The target is a cadherin domain-containing protein from a marine sediment metagenome.

Target sequence: MQDVIYKDPEAKLNYPVDFTDILDDADSTLTGEAAVATKTDGTSDASVIDTLSKSGLVLTVPLKGGADGEDYVIIIKATGNSSGLIGVVSLEMRVRVEEIGNF

Starting minibinder: SVESIEFASEEEDVRAYRVTGEDGRRYLAQVADLDQSLRRPYFVQVVAYDEERRRFVDEPASGQVRELDEEALRRLVEELVEELQ

Structure prediction before any mutation:
């Protein structure tokens, strides 16, 4: 199941990924963490992802910017520090200007 | 089921391909490395694009391959595109 979010270009949204159930009980932190945003034409756009942060097995992916009307498929991955298992999570971000006012 | 697969980008060991189905539909295929000791260490995900709605649609389809050569990638992408049709 891929999660889908909507974000205004000017909004910043912290997206957390908890790798606990994906990785091994022996793991206590993450290594090799990365997030790659790919647009509908297949090109990557690093500008929509801010500096990753982590706490234990939770990786926080800060999302920013983006072009109105664009969709991004974001592959988020990290490695368990003891097991060496690699978890991969997919997120779809739809960037849309939020309607102003009464609707 | 697939007319063409064109490499588009690579970033942080994630490779993306533009896929055109024989149905005329566009798809995005993404490849990520898993633990290289696995029998099938390459994760592949395909998502369909709806031109009229201008968005990706439905859940992606995914699978794994042993090697990332052109023939193996094409076979898996064809299977995944069929799941989305």
């Amino acid at each position: 199941m891929q999660d889908v979010i909507y974000k205004d270009p000017e909004a910043k949204l912290n997206y957390p990924v908890d790798f606990t159930d994906i990785l091994d009980d022996a793991d206590s932190t993450l290594t090799g963490e990365a997030a790659v945003a790919t647009k509908t034409d297949g090109t990557s756009d690093a500008s929509v992802i801010d500096t990753l942060s982590k706490s234990g097995l939770v990786l926080t992916v800060p999302l920013k910017g983006g072009a109105d009307g664009e969709d991004y498929v974001i592959i988020i991955k990290a490695t368990g520090n003891s097991s060496g298992l690699i978890g991969v999570v997919s997120l779809e971000m739809r960037v849309r200007v939020e309607e102003i006012g009464n609707f | 089921s697939v007319e063409s697969i064109e490499f588009a980008s690579e970033e942080e060991d994630v490779r993306a391909y533009r896929v055109t189905g024989e149905d005329g539909r566009r798809y995005l295929a993404q490849v990520a490395d898993l633990d290289q000791s696995l029998r099938r260490p390459y994760f592949v995900q395909v998502v369909a694009y709806d031109e009229e709605r201008r968005r990706f649609v439905d859940e992606p389809a995914s699978g794994q391959v042993r090697e990332l050569d052109e023939e193996a990638l094409r076979r898996l992408v064809e299977e995944l595109v069929e799941e989305l049709q």

Every structure and every effect on binding described here was computed, not measured, and reflects how a structure prediction model judged the interface.

## Round 1: L28E + D35E

The mutations L28E + D35E made the starting design a far poorer predicted binder. Leu28, on the binder's third strand, had rested against the target's Thr38 and Val73, while the binder's loop residue Asp35 only grazed the target. The variant could not be placed reliably, so its contacts are unknown. Pushing a charge against Val73 is the likelier problem, and the starting design remained the template.

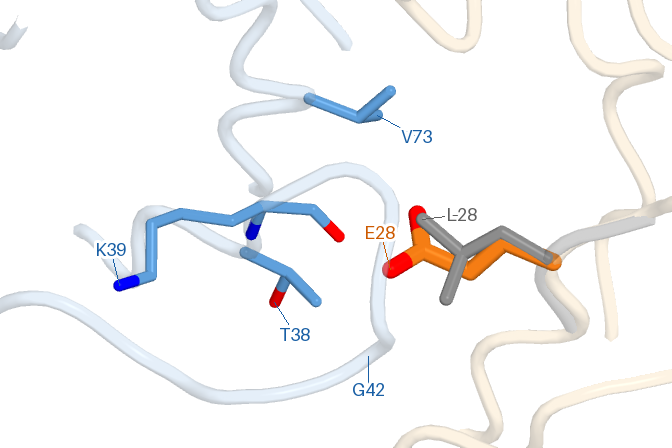
L28E laid onto the earlier pose near target Thr38 and Val73, with the old side chain gray, the new one orange and target residues blue. These views use one predicted model apiece and draw its polar contacts as dashes; the text follows the consensus of the predictions, so the two can differ.

## Round 2: R55F + V57L

R55F + V57L gave a better predicted binder and became the new template. On the binder's fifth strand, Arg55 had sat near the target's Arg94, positive beside positive. Phe55 lay against target Asp71 instead, while position 57 had no lasting contact before or after. Relief of charge repulsion is a plausible explanation, though the mutations were not tested separately. Other contacts shifted too, including a new backbone hydrogen bond from binder Glu12 to target Lys77.

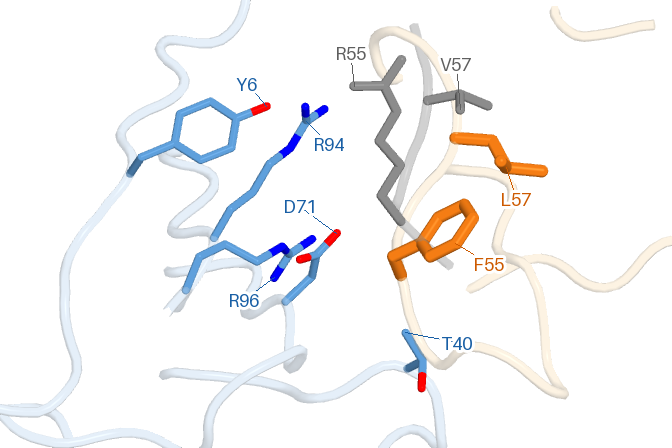
R55F + V57L, with target Asp71, Arg94 and Arg96.

## Round 3: L34I + D35Y

With L34I + D35Y, the design became a much poorer predicted binder, and the pair was dropped. Both positions lie in a binder loop. Ile34 kept the leucine's contact with target Val88, and Tyr35 leaned on target Ile86 where Asp35 had met Leu85. These modest changes do not explain so large a loss.

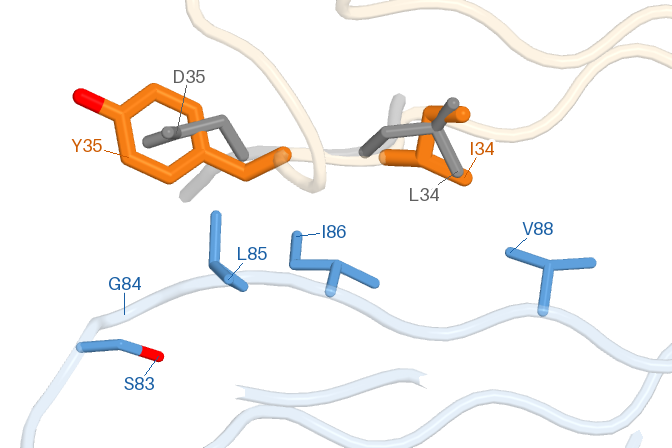
L34I + D35Y, with target Leu85, Ile86 and Val88.

## Round 4: V14K + F43N

V14K + F43N produced a far poorer predicted binder than the template, with no dependable position on the target. Val14, on the binder's second strand, had covered target Val36 and Ile75, and Phe43, on the fourth, had covered target Val88. Charged and polar side chains are costly to pull out of water, and these hydrophobic partners offer no side-chain hydrogen bonds in return, so either mutation could have hurt.

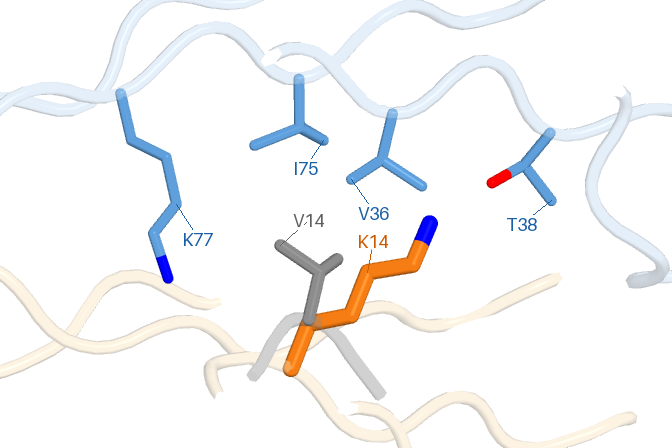
V14K laid onto the earlier pose, with target Val36, Ile75 and Lys77.

## Round 5: Q30M + V47H

The Q30M + V47H variant was a better predicted binder, and both mutations joined the template. On the binder's third strand, Gln30 had hydrogen bonded to target Thr38 while touching Val73 and Ile75. Met30 gave up that bond and nestled against Thr38 and Ile75. On the binder's fourth strand, His47 made firm contact with target Val73, which Val47 had scarcely reached. Together they may have covered this largely nonpolar patch well enough to outweigh the lost bond. Backbone hydrogen bonds also appeared from binder Arg54 and Phe56 to target Arg96 and Glu92, respectively, and binder Phe55 settled against target Arg94.

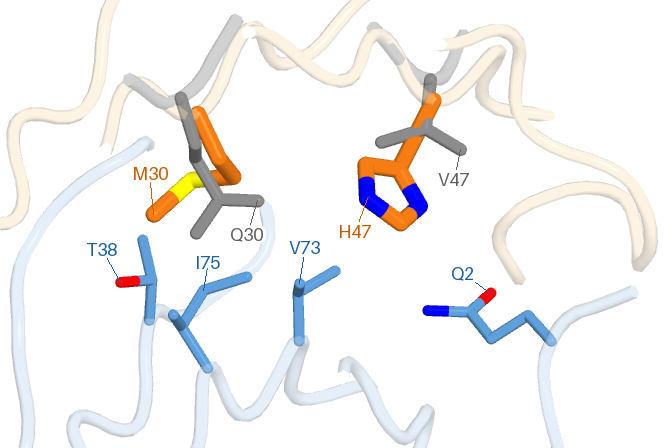
Q30M + V47H, with target Thr38, Val73 and Ile75.

## Round 6: I5L + P60S

I5L + P60S turned the new template into a much poorer predicted binder and was not kept. Position 5, on the binder's first strand, had no consistent target contact with either side chain. The binder's loop residue Pro60 had rested on target Gln2, and Ser60 hydrogen bonded to it instead. Proline restricts the backbone, so serine may have loosened the loop, but the contacts alone do not account for the drop.

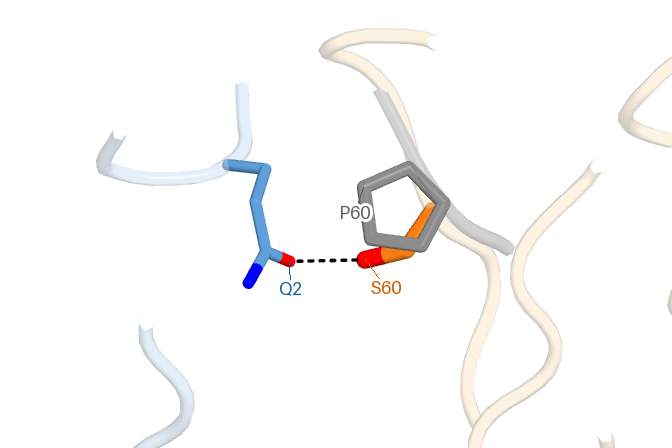
P60S beside target Gln2.

## Round 7: F56V + P60S

Combining F56V + P60S yielded a far poorer predicted binder. Phe56, on the binder's fifth strand, had lain against target Thr40, Asp71 and Val73 and made backbone hydrogen bonds to Asp71, Glu92 and Arg94. Val56 merely brushed Arg94, and Ser60 hardly reached target Gln2. The aromatic ring probably helps seat the strand where its backbone can bond, although P60S may share the blame.

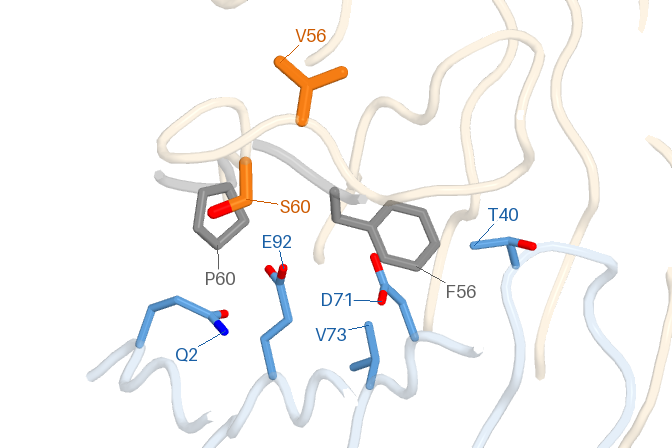
F56V + P60S, with target Gln2, Thr40, Asp71, Val73 and Glu92.

## Round 8: T20V + P60S

T20V + P60S also came out as a much poorer predicted binder than the template. Neither threonine nor valine at position 20, on the binder's second strand, engaged the target consistently. Ser60 again traded proline's packing for a hydrogen bond to target Gln2. A repeated loss with different partners casts suspicion on P60S, without ruling out an effect of T20V on the binder's own fold.

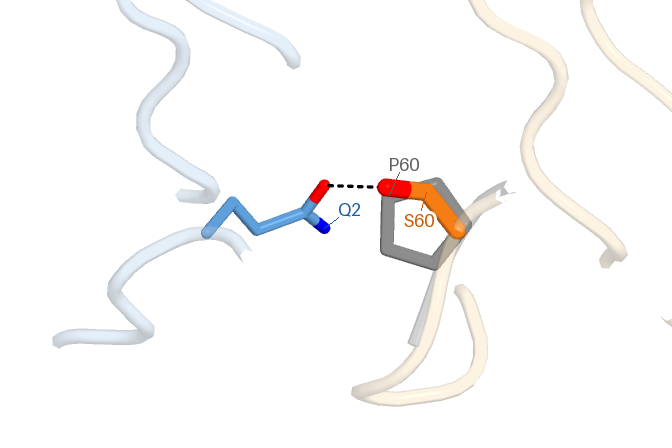
P60S and the target's Gln2.

## Round 9: Q45P + S62N

After Q45P + S62N, the design was a far poorer predicted binder. Gln45, on the binder's fourth strand, had hydrogen bonded to target Ser90, whereas Pro45 only skimmed target Ile75. Binder position 62 had no regular partner in either form. Proline lacks the backbone NH used in strand pairing, so it may have distorted the sheet as well. Consistent with that, binder Phe56 lost its backbone bond to target Glu92.

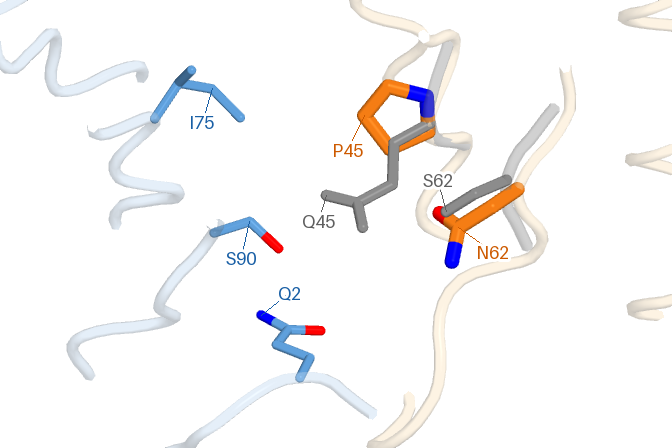
Q45P + S62N, with target Gln2, Ile75 and Ser90.

## Round 10: R53G + P60S

The loop mutations R53G + P60S left a much poorer predicted binder. Position 53 held no stable target contact before or after, and Ser60 made only glancing contact with target Gln2. Farther away, binder Leu28 came off target Thr38 and Val73. Both substitutions give the backbone more freedom, which may have made the binding face less well organized.

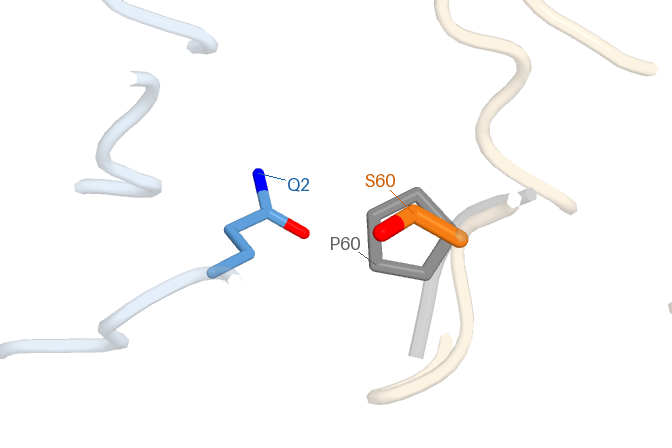
The P60S site, with target Gln2.

## Round 11: Q45P + L76A

Q45P + L76A was likewise a far poorer predicted binder than the template. Pro45 lost the hydrogen bond to target Ser90 and found no lasting replacement, while binder Phe56 lost its backbone bonds to target Asp71 and Glu92. Position 76, in the binder's helix, never engaged the target steadily, though shrinking it could weaken the fold. Both Q45P variants disturbed Phe56, suggesting that proline's effects spread to the next strand.

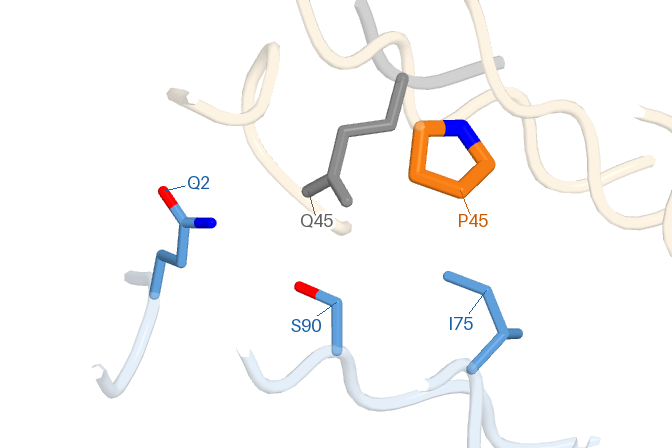
Q45P, with target Gln2, Ile75 and Ser90.

## Round 12: D58G + P60S

D58G + P60S made a poorer predicted binder, though by less than the earlier P60S pairs. The binder's loop residue Asp58 had formed a salt bridge with target Arg94 while sitting near the negatively charged target Glu92. Gly58 removed both the attraction and the repulsion and made a backbone hydrogen bond to Glu92. Ser60 both touched and hydrogen bonded to target Gln2. These contacts may have softened the loss, but the template stayed unchanged.

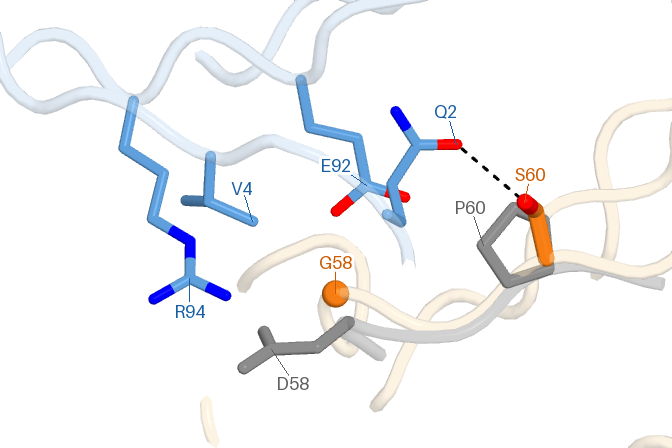
D58G + P60S, with target Gln2, Glu92 and Arg94.

## Round 13: M30Q + Y49W

Introducing M30Q + Y49W resulted in a much poorer predicted binder. Gln30 recovered its original hydrogen bond to target Thr38 and its contacts with Val73 and Ile75. On the binder's fourth strand, Trp49 kept the tyrosine's contact with target Thr40 and also reached Asp71. The result fits a preference for nonpolar methionine at position 30, but the bulky tryptophan could equally be responsible.

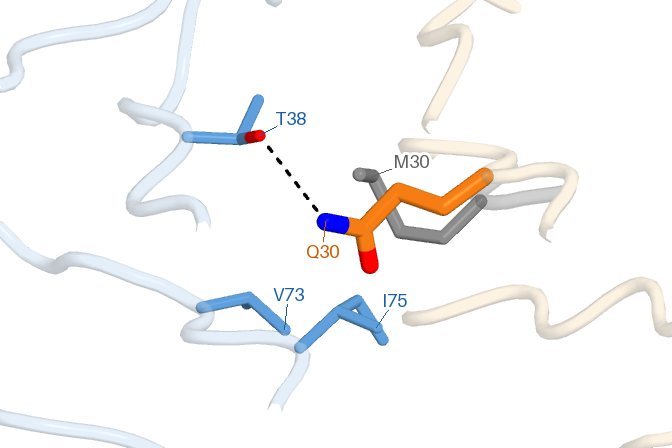
M30Q, with target Thr38, Val73 and Ile75.

## Round 14: Y49Q + F55D

The design carrying Y49Q + F55D was a poorer predicted binder than the template. Gln49 replaced a ring resting on target Thr40 with a hydrogen bond to that residue's backbone. Asp55 gave up the phenylalanine's contact with target Arg94 and formed a salt bridge with Arg96, but also came near the target's negative Asp71. Because this patch carries both charges, arginine and aspartate at binder position 55 each met a like charge, which may be why a neutral ring suited it.

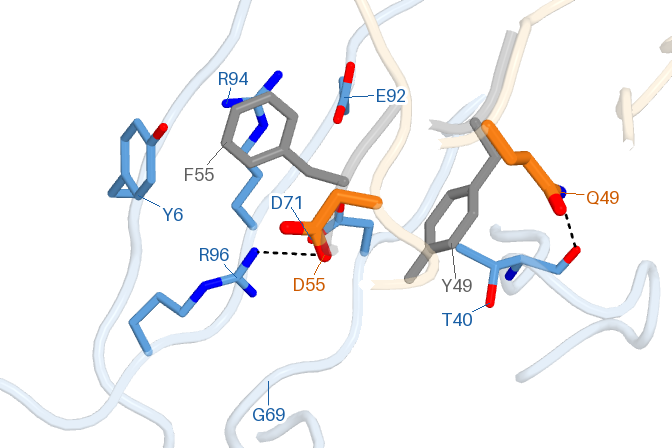
Y49Q + F55D, with target Thr40, Asp71, Arg94 and Arg96.

## Round 15: A8K + L34F

A8K + L34F led to a far poorer predicted binder. Lys8, on the binder's first strand, sat against target Gly42 as alanine had. Phe34 pressed against target Lys77, Ile86 and Val88, where leucine had made only light contact. Meanwhile, hydrogen bonds from binder Arg18 to the backbone of target Asp41 and from binder Phe56 to target Glu92 disappeared. The larger side chains may have gained local contact at the expense of the overall fit.

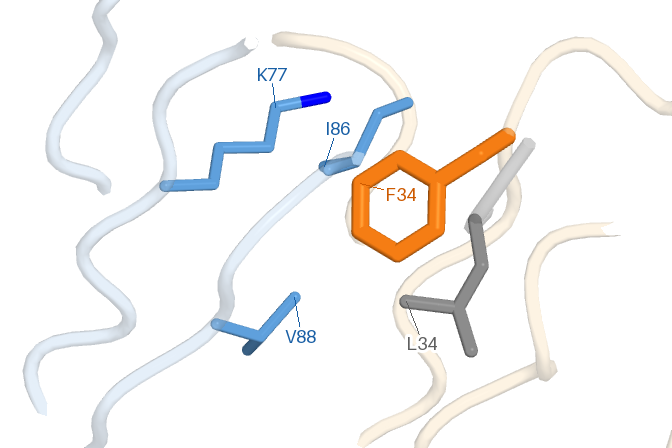
L34F, with target Lys77, Ile86 and Val88.

## Round 16: A8S + R54Y

With A8S + R54Y came another much poorer predicted binder. Ser8 added a hydrogen bond to the backbone of target Gly42. On the binder's fifth strand, Tyr54 hydrogen bonded to target Glu92 and Arg94, replacing the arginine's backbone bond to Arg96. Its neighbors paid a price, as Phe55 left target Arg94 and Phe56 left target Thr40. The strand appears to have settled into a less favorable arrangement.

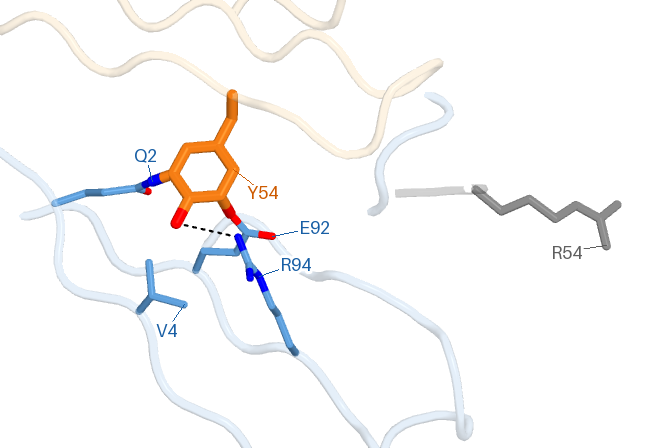
R54Y, with the old binder laid onto the new pose near target Gln2, Glu92 and Arg94.

## Round 17: V14K + L57M

V14K + L57M proved a far poorer predicted binder, and no trustworthy placement emerged. In the template, binder Val14 fitted against target Val36, Ile75 and Lys77, while the binder's loop residue Leu57 just grazed target Glu92. Lysine at position 14 would bring a positive charge onto a hydrophobic patch and next to another lysine. Both V14K variants lost a defined pose, making that mutation the stronger suspect.

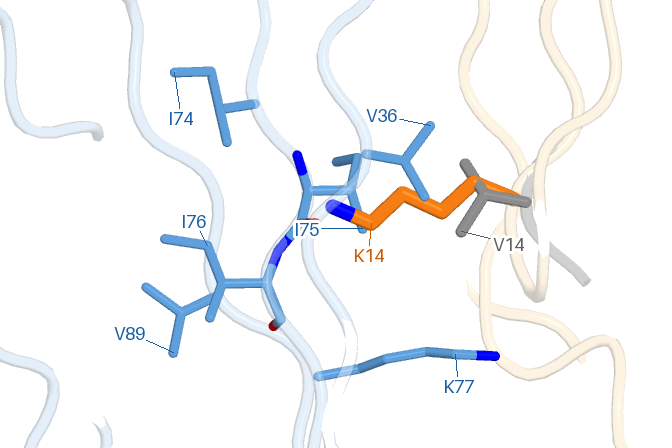
V14K laid onto the earlier pose, among target Val36, Ile75, Lys77 and their neighbors.

## Round 18: D33F + D58L

The pair D33F + D58L gave a much poorer predicted binder, which also sat differently on the target. Asp33, on the binder's third strand, had lightly touched target Ile86, and Asp58 had supplied the salt bridge to target Arg94. Neither hydrophobic replacement found a steady partner. Binder Tyr42 instead met target Ile86 and Val88, while binder Leu28 left target Thr38. Losing the salt bridge may have helped the binder slide.

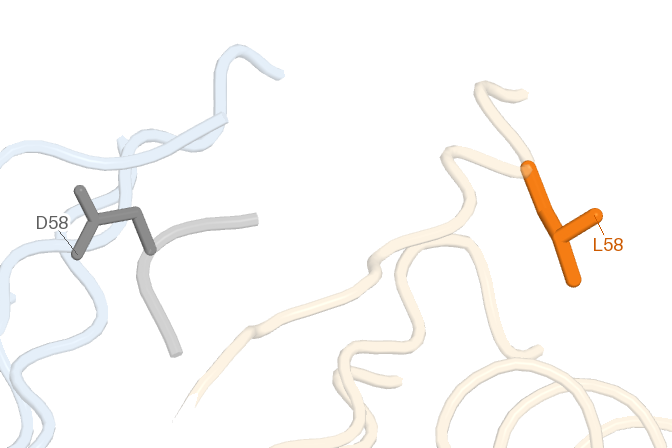
D58L, with the old binder laid onto the new pose and no target residue near enough to draw.

## Round 19: A8Y + H47Q

A8Y + H47Q made the design a far poorer predicted binder than the template. Tyr8 spread across target Asp41, Gly42 and Thr43, where alanine had met only Gly42. Gln47 hydrogen bonded to target Glu92 but gave up the histidine's contact with Val73, which binder Leu28 also lost. A bulky residue against the target's loop, altered packing around Val73, or both could explain the result.

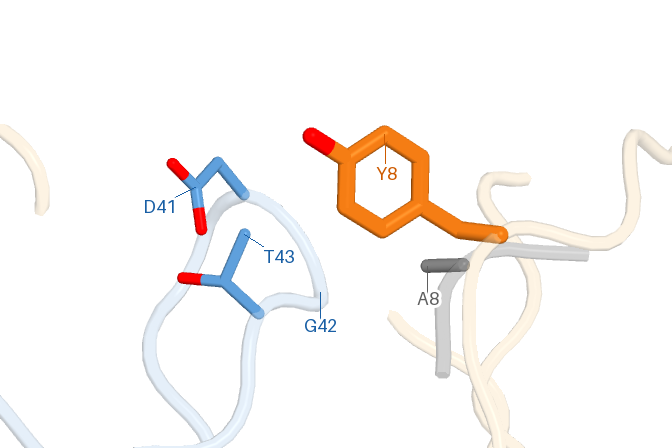
A8Y, with target Asp41, Gly42 and Thr43.

## What the predictions favor

The best design was the template from round 5, carrying Q30M + V47H + R55F + V57L. It was a far better predicted binder than the start, with a confidently modelled interface.

Final sequence: SVESIEFASEEEDVRAYRVTGEDGRRYLAMVADLDQSLRRPYFVQVHAYDEERRFFLDEPASGQVRELDEEALRRLVEELVEELQ

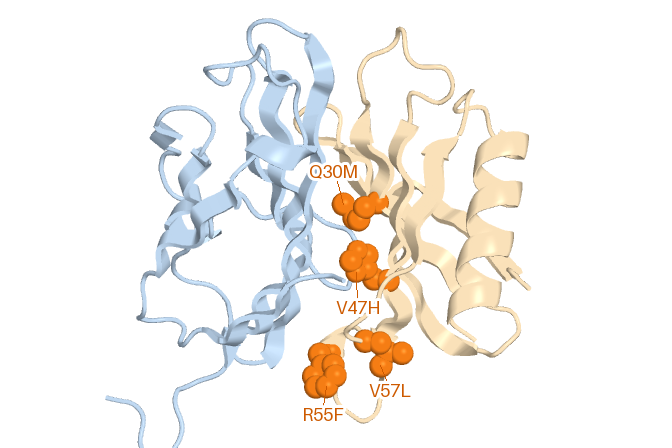
The final complex, with the target pale blue, the binder pale orange and side chains that differ from the start as orange spheres.

Against this target, the predictions favor a binder sheet that lays uncharged, mostly hydrophobic side chains over the target's strands. Binder Val14 covered target Val36 and Ile75. Binder Leu28, Met30 and His47 shared the patch formed by target Thr38, Val73 and Ile75, and binder Ala32 and Phe43 met target Val88. Next to this core, aromatic rings were favored at binder Phe55 and Phe56, on a strand whose backbone bonded to target Asp71, Glu92, Arg94 and Arg96.

Around the edges, the predictions favor keeping binder Tyr49 against target Thr40, along with the polar links from binder Arg18, Gln45 and Asp58 to target Asp41, Ser90 and Arg94, respectively. They also favor the binder's small Ala8 against target Gly42 and its rigid Pro60 beside target Gln2.

The changes to avoid appear to be charges at binder positions 14, 28 and 55, proline at 45, larger residues at 8, a smaller one at 56 and serine at 60. Extra bulk or a new hydrogen bond often came with lost contacts elsewhere and a poorer predicted binder. Since every mutation was tested as part of a pair, these single-position preferences remain inferences, best supported where an outcome recurred with different partners.